# An antibody against a bacterial thioredoxin-like protein

The antibody covers a short helix and neighbouring loops on a bacterial thioredoxin-like fold domain-containing protein. This surface mixes hydrophobic and acidic side chains, with a lysine on an adjacent strand. All structures and binding effects described here are computed, not measured.

Target sequence: MKIEVLGPGCPKCHDTFGKVRQVLDEVKLEAELVKITDVFEIIDKGISITPALIVEGEVKFQGRVPSIADIRNLLLEAKG

Starting antibody Fv: VH: QVQLVQSGAEVKKPGASVKVSCKASGYTFTDYGMHWVRQAPGQRLEWMGDITSTNGPTGYNQKFKGRVTITRDTSASTAYMELSSLRSEDTAVYYCARGYDGTLDSWGQGTLVTVSS VL: DIVMTQSPLSLPVTPGEPASISCRSRQSLVHRLGRTFLAWYLQKPGQSPQLLIYKVSDRASGVPDRFSGSGSGTDFTLKISRVEAEDVGVYYCFQRSRGYSTFGGGTKLEIK

A model of the two together, with the target as the first chain:
Amino acid sequence: MKIEVLGPGCPKCHDTFGKVRQVLDEVKLEAELVKITDVFEIIDKGISITPALIVEGEVKFQGRVPSIADIRNLLLEAKG
Amino acid sequence: QVQLVQSGAEVKKPGASVKVSCKASGYTFTDYGMHWVRQAPGQRLEWMGDITSTNGPTGYNQKFKGRVTITRDTSASTAYMELSSLRSEDTAVYYCARGYDGTLDSWGQGTLVTVSS
Amino acid sequence: DIVMTQSPLSLPVTPGEPASISCRSRQSLVHRLGRTFLAWYLQKPGQSPQLLIYKVSDRASGVPDRFSGSGSGTDFTLKISRVEAEDVGVYYCFQRSRGYSTFGGGTKLEIK
Repeated sequence: MKIEVLGPGCPKCHDTFGKVRQVLDEVKLEAELVKITDVFEIIDKGISITPALIVEGEVKFQGRVPSIADIRNLLLEAKG
Repeated sequence: QVQLVQSGAEVKKPGASVKVSCKASGYTFTDYGMHWVRQAPGQRLEWMGDITSTNGPTGYNQKFKGRVTITRDTSASTAYMELSSLRSEDTAVYYCARGYDGTLDSWGQGTLVTVSS
Repeated sequence: DIVMTQSPLSLPVTPGEPASISCRSRQSLVHRLGRTFLAWYLQKPGQSPQLLIYKVSDRASGVPDRFSGSGSGTDFTLKISRVEAEDVGVYYCFQRSRGYSTFGGGTKLEIK
């Protein structure tokens, strides 16, 4: 499973990354967690507003920090 | 707060190489890119290349044609620029600068490299 | 690569008066999603450059509101509404494109 957190390194982007890492540990899910901070990579993914979360190539959130619960539900659904 | 501290001035002979370091502090090093910019005496700023937080170098200025190598050591929060086959016209102040949101928001103090026979 | 041309090259200004600096690119700087990564820097005498404006018109943190940026496509302008003595230095425009970036030639602002 590949998870991408996108943003230029703002506080909201850092917060989003930390929450995703926390949930991955909580549900014991192995995933490739990647930060994408380059503005051209971000716009190539079609992201207008950061932070953004992409799971398995699908944009799940953009323009807000998702909650721990949102991330948990999303990752458990992707797991199975 | 954000600090970029560069290695000291260097004097080199033509044909040698130089490697300038840039140690970052005050932020999460892996969240930002690093750029290298030089300025010859009395001249304009000249972009040399960059390295992203996730992939290696993303581009180099064609003027340098493979003489520039940009690397980093994430465990030491340090970026490096190496310029090989030095010429007298490579005498300049070399800056590192942190990449953020399509711009260079924080700059090192500069490193004078003098190339003379 | 994208050539960036600044004008004027030298700009003597009386303190308290406005200043305007032009930056032109030979090709459009508009990227996907309408994004333009054009910035302005000030290099004060003996100092490293400092960011003034990014994304055409956004002021960097701590930059006074007398500095403003505008433009689109190929034509960009930095304005200083009232020049102060501390504004002396060389102003550079800068564009970020995929895999390369370029600076303008610079505009030296002086107090006359």

Antibody residues are marked HC (heavy chain) or LC (light chain), and unmarked residues are the target's. Numbering is sequential along each chain.

## The light chain at the target helix

Q: LC Ser97 grazes target Phe40. Is the LC p.Ser97Val variant predicted to bind more strongly?

A: No, it appears to bind more weakly, so the starting design remains the running best. No reliable pose emerges, but branched valine may crowd this loop.

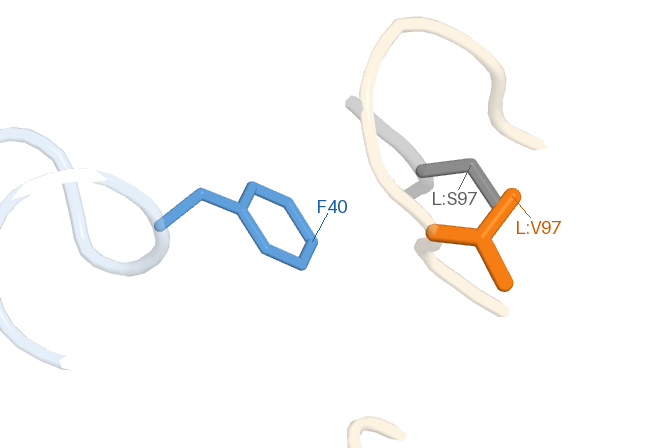
LC p.Ser97Val beside Phe40, with the old side chain gray, the new one orange and the target blue. In every panel, a dashed line is a polar contact in that particular model; the discussion ignores those that don't recur across predictions.

Q: HC Thr28 brushes His14 and Lys35, and LC Arg32 hydrogen-bonds to the Ile43 and Asp44 backbone. LC Arg96 salt-bridges Asp38 and, like LC Ser97, touches Phe40. Does HC p.Thr28Asn + LC p.Arg32Ile + LC p.Arg96Ala + LC p.Ser97Val make a better or worse binder?

A: A far worse one, as modelled. Removing two arginines from an acidic surface probably compounds the valine's cost.

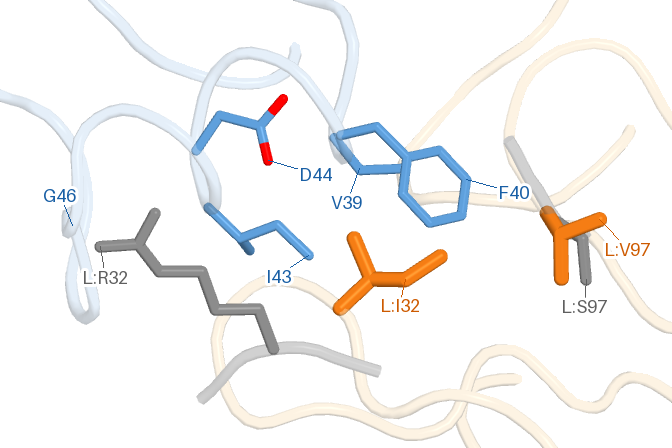
LC p.Arg32Ile + LC p.Ser97Val, overlaid on the earlier pose near Phe40, Ile43 and Asp44.

Q: LC Arg96 and LC Arg98 lie against Phe40 and pair with Asp38 and Asp44, respectively. If only improved binding counts, does LC p.Arg96Val + LC p.Arg98Phe qualify?

A: It doesn't; predicted binding falls sharply. Hydrophobic replacements could suit Phe40, but apparently cannot make up for the salt bridges.

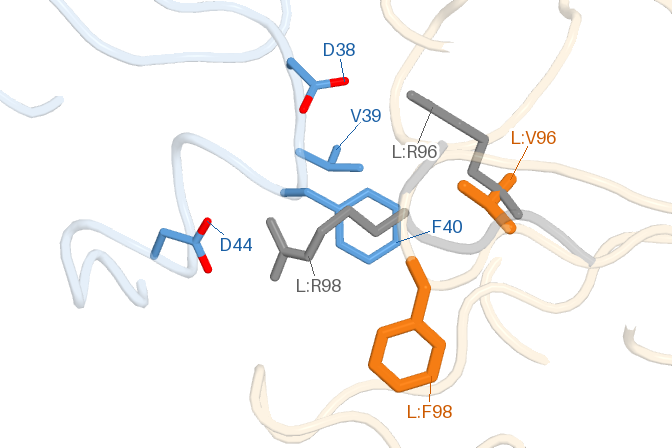
LC p.Arg96Val + LC p.Arg98Phe, overlaid on the earlier pose near Asp38, Phe40 and Asp44.

## The target strand and the approach to the helix

Q: HC Asp31 forms a salt bridge with Lys35, and LC His31 rests on Phe40. Is HC p.Asp31Asn + LC p.His31Val predicted to strengthen binding?

A: No, it appears much weaker. Asparagine lacks the charge and valine lacks the ring, and either loss could be responsible.

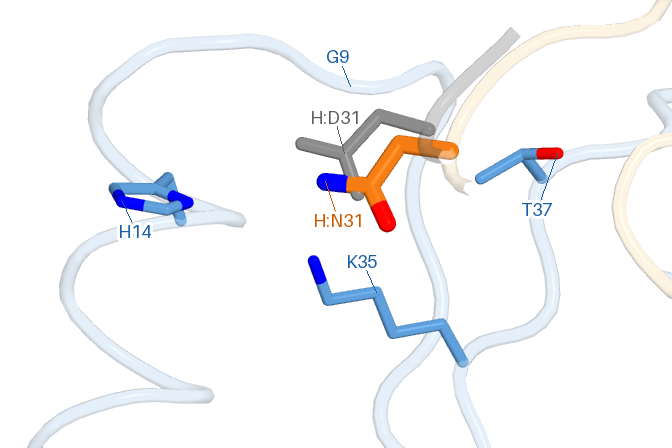
HC p.Asp31Asn, overlaid on the earlier pose near Lys35 and Thr37.

Q: HC Thr52 sits against Asp38, while LC Arg98 meets Phe40 and Asp44. Is the binder better or worse with HC p.Thr52Asn + LC p.Arg98Lys?

A: Neither; the prediction is comparable, and the starting design stays. LC Lys98 keeps the packing and salt bridge, suggesting that either positive residue serves. HC Asn52 only skims Asp38, and HC Ser53 loses its hydrogen bond to Thr37.

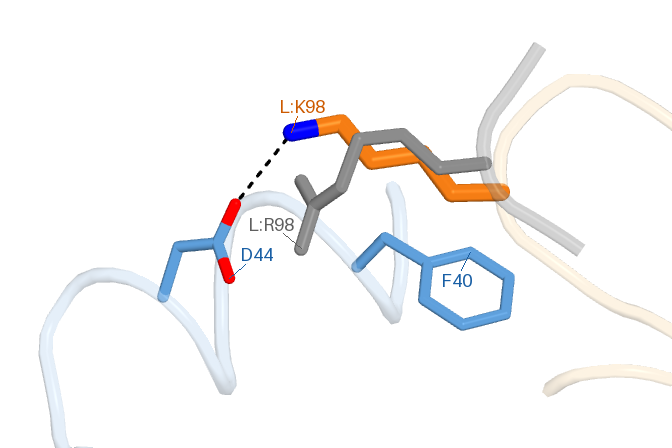
LC p.Arg98Lys beside Phe40 and Asp44.

Q: In the running best, HC Ser53 hydrogen-bonds to Thr37. Does HC p.Ser53Glu qualify as an improvement?

A: It qualifies; predicted binding rises, making this the running best. Glutamate keeps that bond, reaches the backbone of Thr37 and Asp38, and packs against both residues. These gains seem to outweigh repulsion from Asp38 and Glu41. Elsewhere, LC Arg32 gains a salt bridge with Asp44.

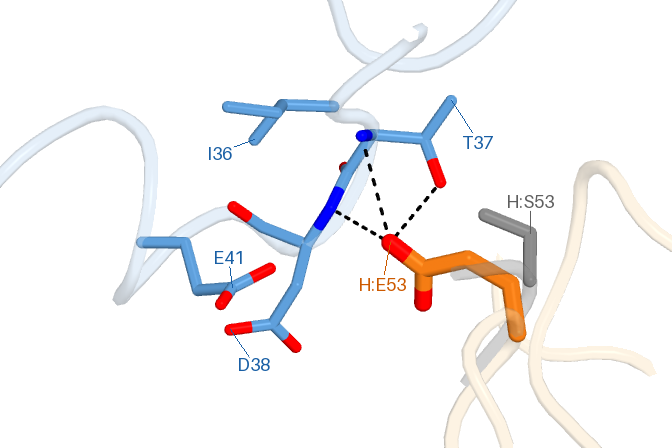
HC p.Ser53Glu beside Thr37, Asp38 and Glu41.

## The target loops and the edges of the helix

Q: HC Asp101 rests on Pro8, while LC Arg32 lies against Ile43 and pairs with Asp44. Is the HC p.Asp101Ala + LC p.Arg32Tyr variant predicted to bind more strongly?

A: No, it appears to bind far more weakly. Losing the charge pair is a plausible cause, as is reduced contact with Pro8.

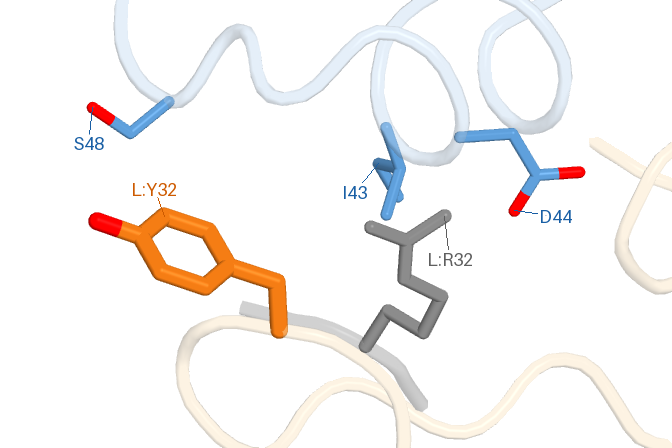
LC p.Arg32Tyr beside Ile43, Asp44 and Ser48.

Q: HC Asp31 pairs with Lys35, and LC Leu33 covers Ile43 and the loop from Gly46 to Ser48. Does HC p.Asp31Arg + LC p.Leu33Arg give a better or worse binder?

A: A much worse one is predicted. One arginine would face a positive lysine and the other would bring charge into a largely nonpolar contact, so both may hurt.

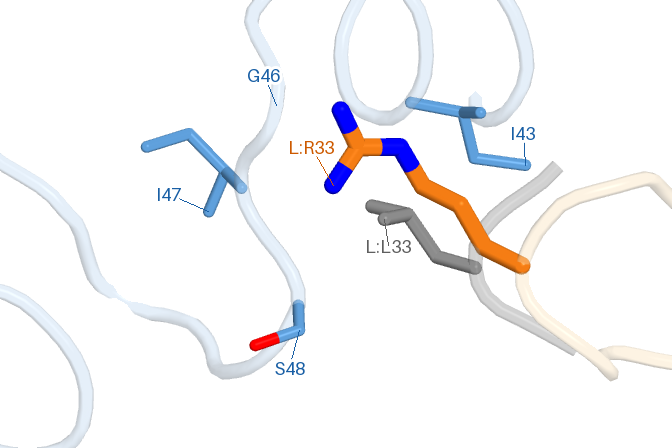
LC p.Leu33Arg, overlaid on the earlier pose near Ile43, Gly46, Ile47 and Ser48.

Q: HC Thr54 has no lasting target contact, and LC Ser97 grazes Phe40. With budget only for stronger binders, would HC p.Thr54Ser + LC p.Ser97Gly qualify?

A: It would; computed binding goes up, and both mutations join the running best. The contacts are essentially unchanged and do not explain the gain.

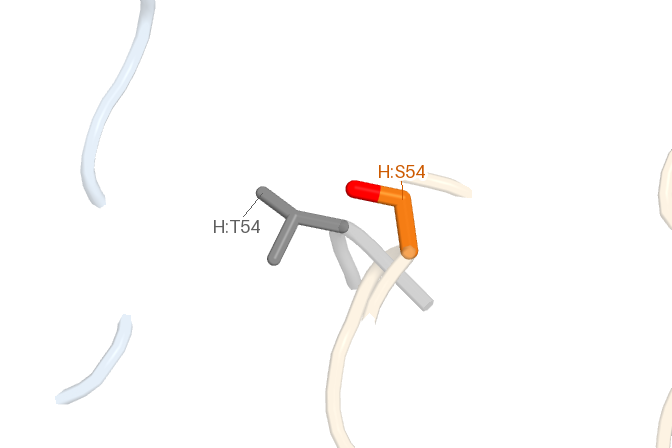
HC p.Thr54Ser, with no target residue near enough to draw.

Q: HC Asp101 touches Pro8, and LC Arg35 hydrogen-bonds to the Ser48 backbone. LC Phe37 lies against Val39 and Phe40, which LC Gly97 also skims. Is HC p.Asp101Tyr + LC p.Arg35Thr + LC p.Phe37Tyr + LC p.Gly97Tyr predicted to tighten binding?

A: No, it appears far weaker. Three new tyrosines may overcrowd the interface, though this round yields no dependable pose to check.

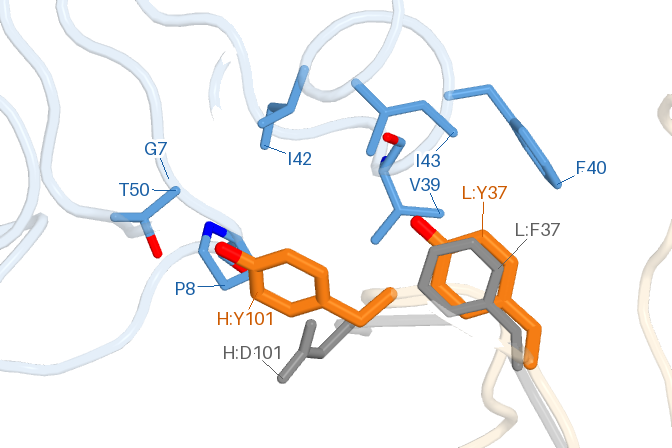
HC p.Asp101Tyr + LC p.Phe37Tyr, overlaid on the earlier pose near Pro8, Val39 and Phe40.

Q: HC Tyr32 hydrogen-bonds to Gly9 and His14, and HC Glu53 to Thr37 and Asp38. LC Leu33 covers Ile43 and the following loop, where LC Arg35 bonds to Ser48. Is the binder better or worse with HC p.Tyr32Leu + HC p.Glu53Ser + LC p.Leu33Tyr + LC p.Arg35Gln?

A: Better, by prediction, and all four enter the running best. HC Leu32 packs against Thr37, and the restored HC Ser53 hydrogen-bonds to it. LC Tyr33 keeps leucine's partners, LC Gln35 and LC Phe37 now meet Ile43, and HC Ser54 bonds to Glu41. Fuller packing around Ile43 may offset lost contacts, including those of LC Arg32 with Asp44, but no single mutation can be credited.

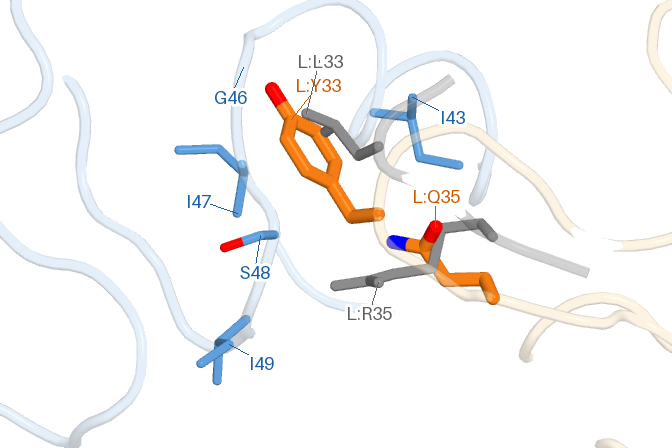
LC p.Leu33Tyr + LC p.Arg35Gln beside Ile43, Gly46, Ile47 and Ser48.

## The acidic side of the helix

Q: Neither HC Gly56 nor HC Gly99 consistently touches the target. Does HC p.Gly56Tyr + HC p.Gly99Glu count as an improvement?

A: It doesn't; modelled binding is flat, and neither is kept. HC Tyr56 meets Phe40 and Glu41 and hydrogen-bonds to Asp44, while HC Glu99 puts negative charge near Asp38. The effects might cancel, or both might be small.

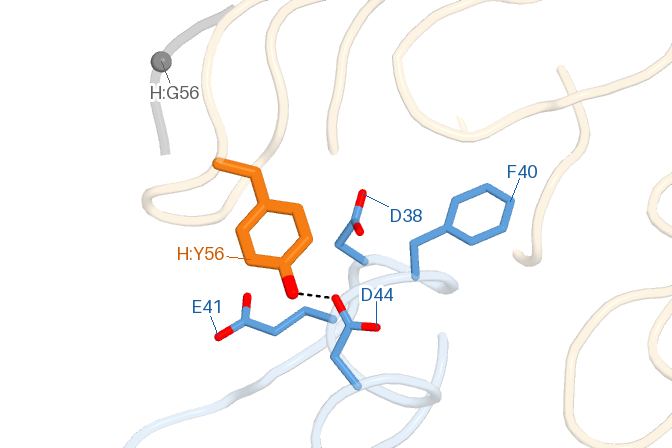
HC p.Gly56Tyr near Phe40, Glu41 and Asp44, with the old binder overlaid on the new pose.

Q: HC Ser53 bonds to Thr37, HC Asn55 brushes Glu41, LC Gln35 touches Ile43, and LC Arg98 meets Phe40 and Asp44. Is stronger binding predicted for HC p.Ser53Ile + HC p.Asn55His + LC p.Gln35His + LC p.Arg98Asn?

A: No, it appears weaker. LC His35 adds a bond to the Ser48 backbone, but HC Ile53 leaves Thr37, HC Ser54 loses its bond to Glu41, and LC Asn98 holds only Phe40. The lost hydrogen bonds and salt bridge probably dominate.

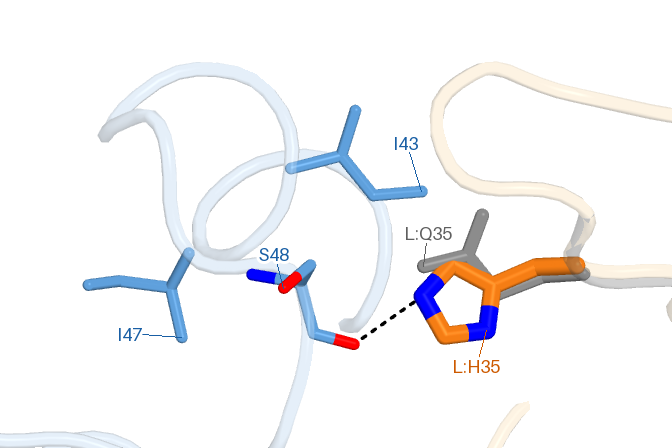
LC p.Gln35His beside Ile43, Ile47 and Ser48.

Q: HC Ser54 bonds to Glu41. LC Arg96 and LC Arg98 pair with Asp38 and Asp44, flanking LC Gly97 at Phe40. Does HC p.Ser54Arg + LC p.Arg96Ser + LC p.Gly97Asp + LC p.Arg98Gln make a better or worse binder?

A: A far worse one, as computed. The light-chain loop trades two positive charges for a negative one, which probably suits this acidic surface poorly.

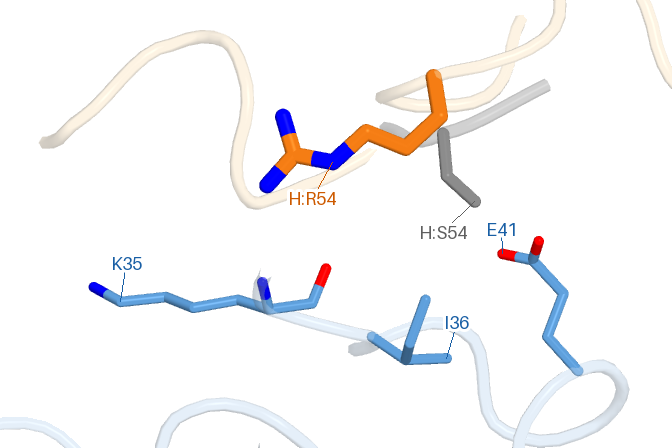
HC p.Ser54Arg, overlaid on the earlier pose near Lys35, Ile36 and Glu41.

Q: HC Gly56 has no regular target partner. Does HC p.Gly56Tyr alone qualify as a gain?

A: It doesn't; predicted binding stays level, and glycine remains. Tyrosine lies against Glu41 and bonds to Asp44 without evident benefit, so HC Glu99 is unlikely to be masking a gain in the earlier round.

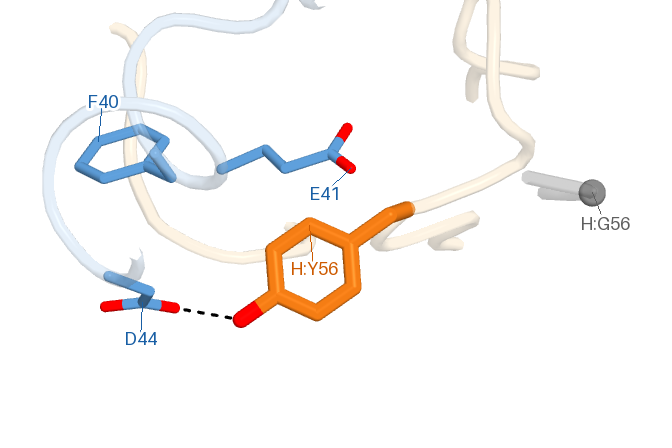
HC p.Gly56Tyr near Phe40, Glu41 and Asp44, with the old binder superposed on the new pose.

## The whole interface

The overall best carries HC p.Tyr32Leu + HC p.Thr54Ser + LC p.Leu33Tyr + LC p.Arg35Gln + LC p.Ser97Gly. It is predicted to bind far better than the start, with moderate confidence in the modelled interface.

Final sequence: VH: QVQLVQSGAEVKKPGASVKVSCKASGYTFTDLGMHWVRQAPGQRLEWMGDITSSNGPTGYNQKFKGRVTITRDTSASTAYMELSSLRSEDTAVYYCARGYDGTLDSWGQGTLVTVSS VL: DIVMTQSPLSLPVTPGEPASISCRSRQSLVHRYGQTFLAWYLQKPGQSPQLLIYKVSDRASGVPDRFSGSGSGTDFTLKISRVEAEDVGVYYCFQRGRGYSTFGGGTKLEIK

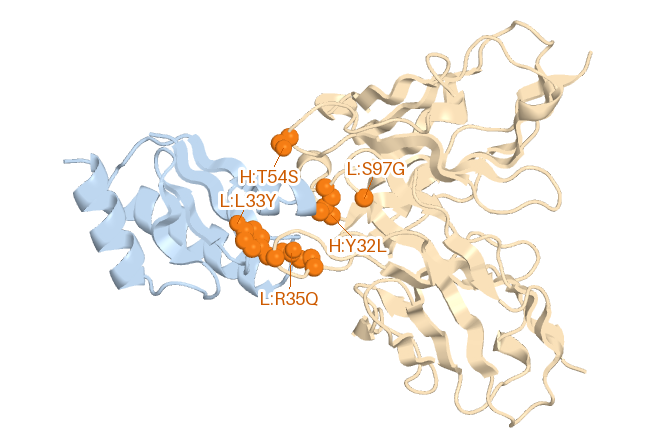
The final complex, with the target pale blue, the binder pale orange and side chains that differ from the start as orange spheres.

The predictions favor hydrophobic packing on the helix, bordered by complementary charges, although most evidence comes from combined mutations. Positive side chains at LC 96 and LC 98 meet Asp38 and Asp44, with lysine tolerated at LC 98, while HC Asp31 answers Lys35. The rings of LC His31 and LC Phe37 cover Phe40, and LC Arg32, LC Tyr33 and LC Gln35 surround Ile43.

They also favor a tiny residue at LC 97 and a hydrogen-bonding partner for Thr37 at HC 53. The changes to avoid are stripping the charge pairs, enlarging LC 97 and, less certainly, replacing LC Arg32 or HC Asp101. Extra contacts alone, as at HC 56, need not improve predicted binding.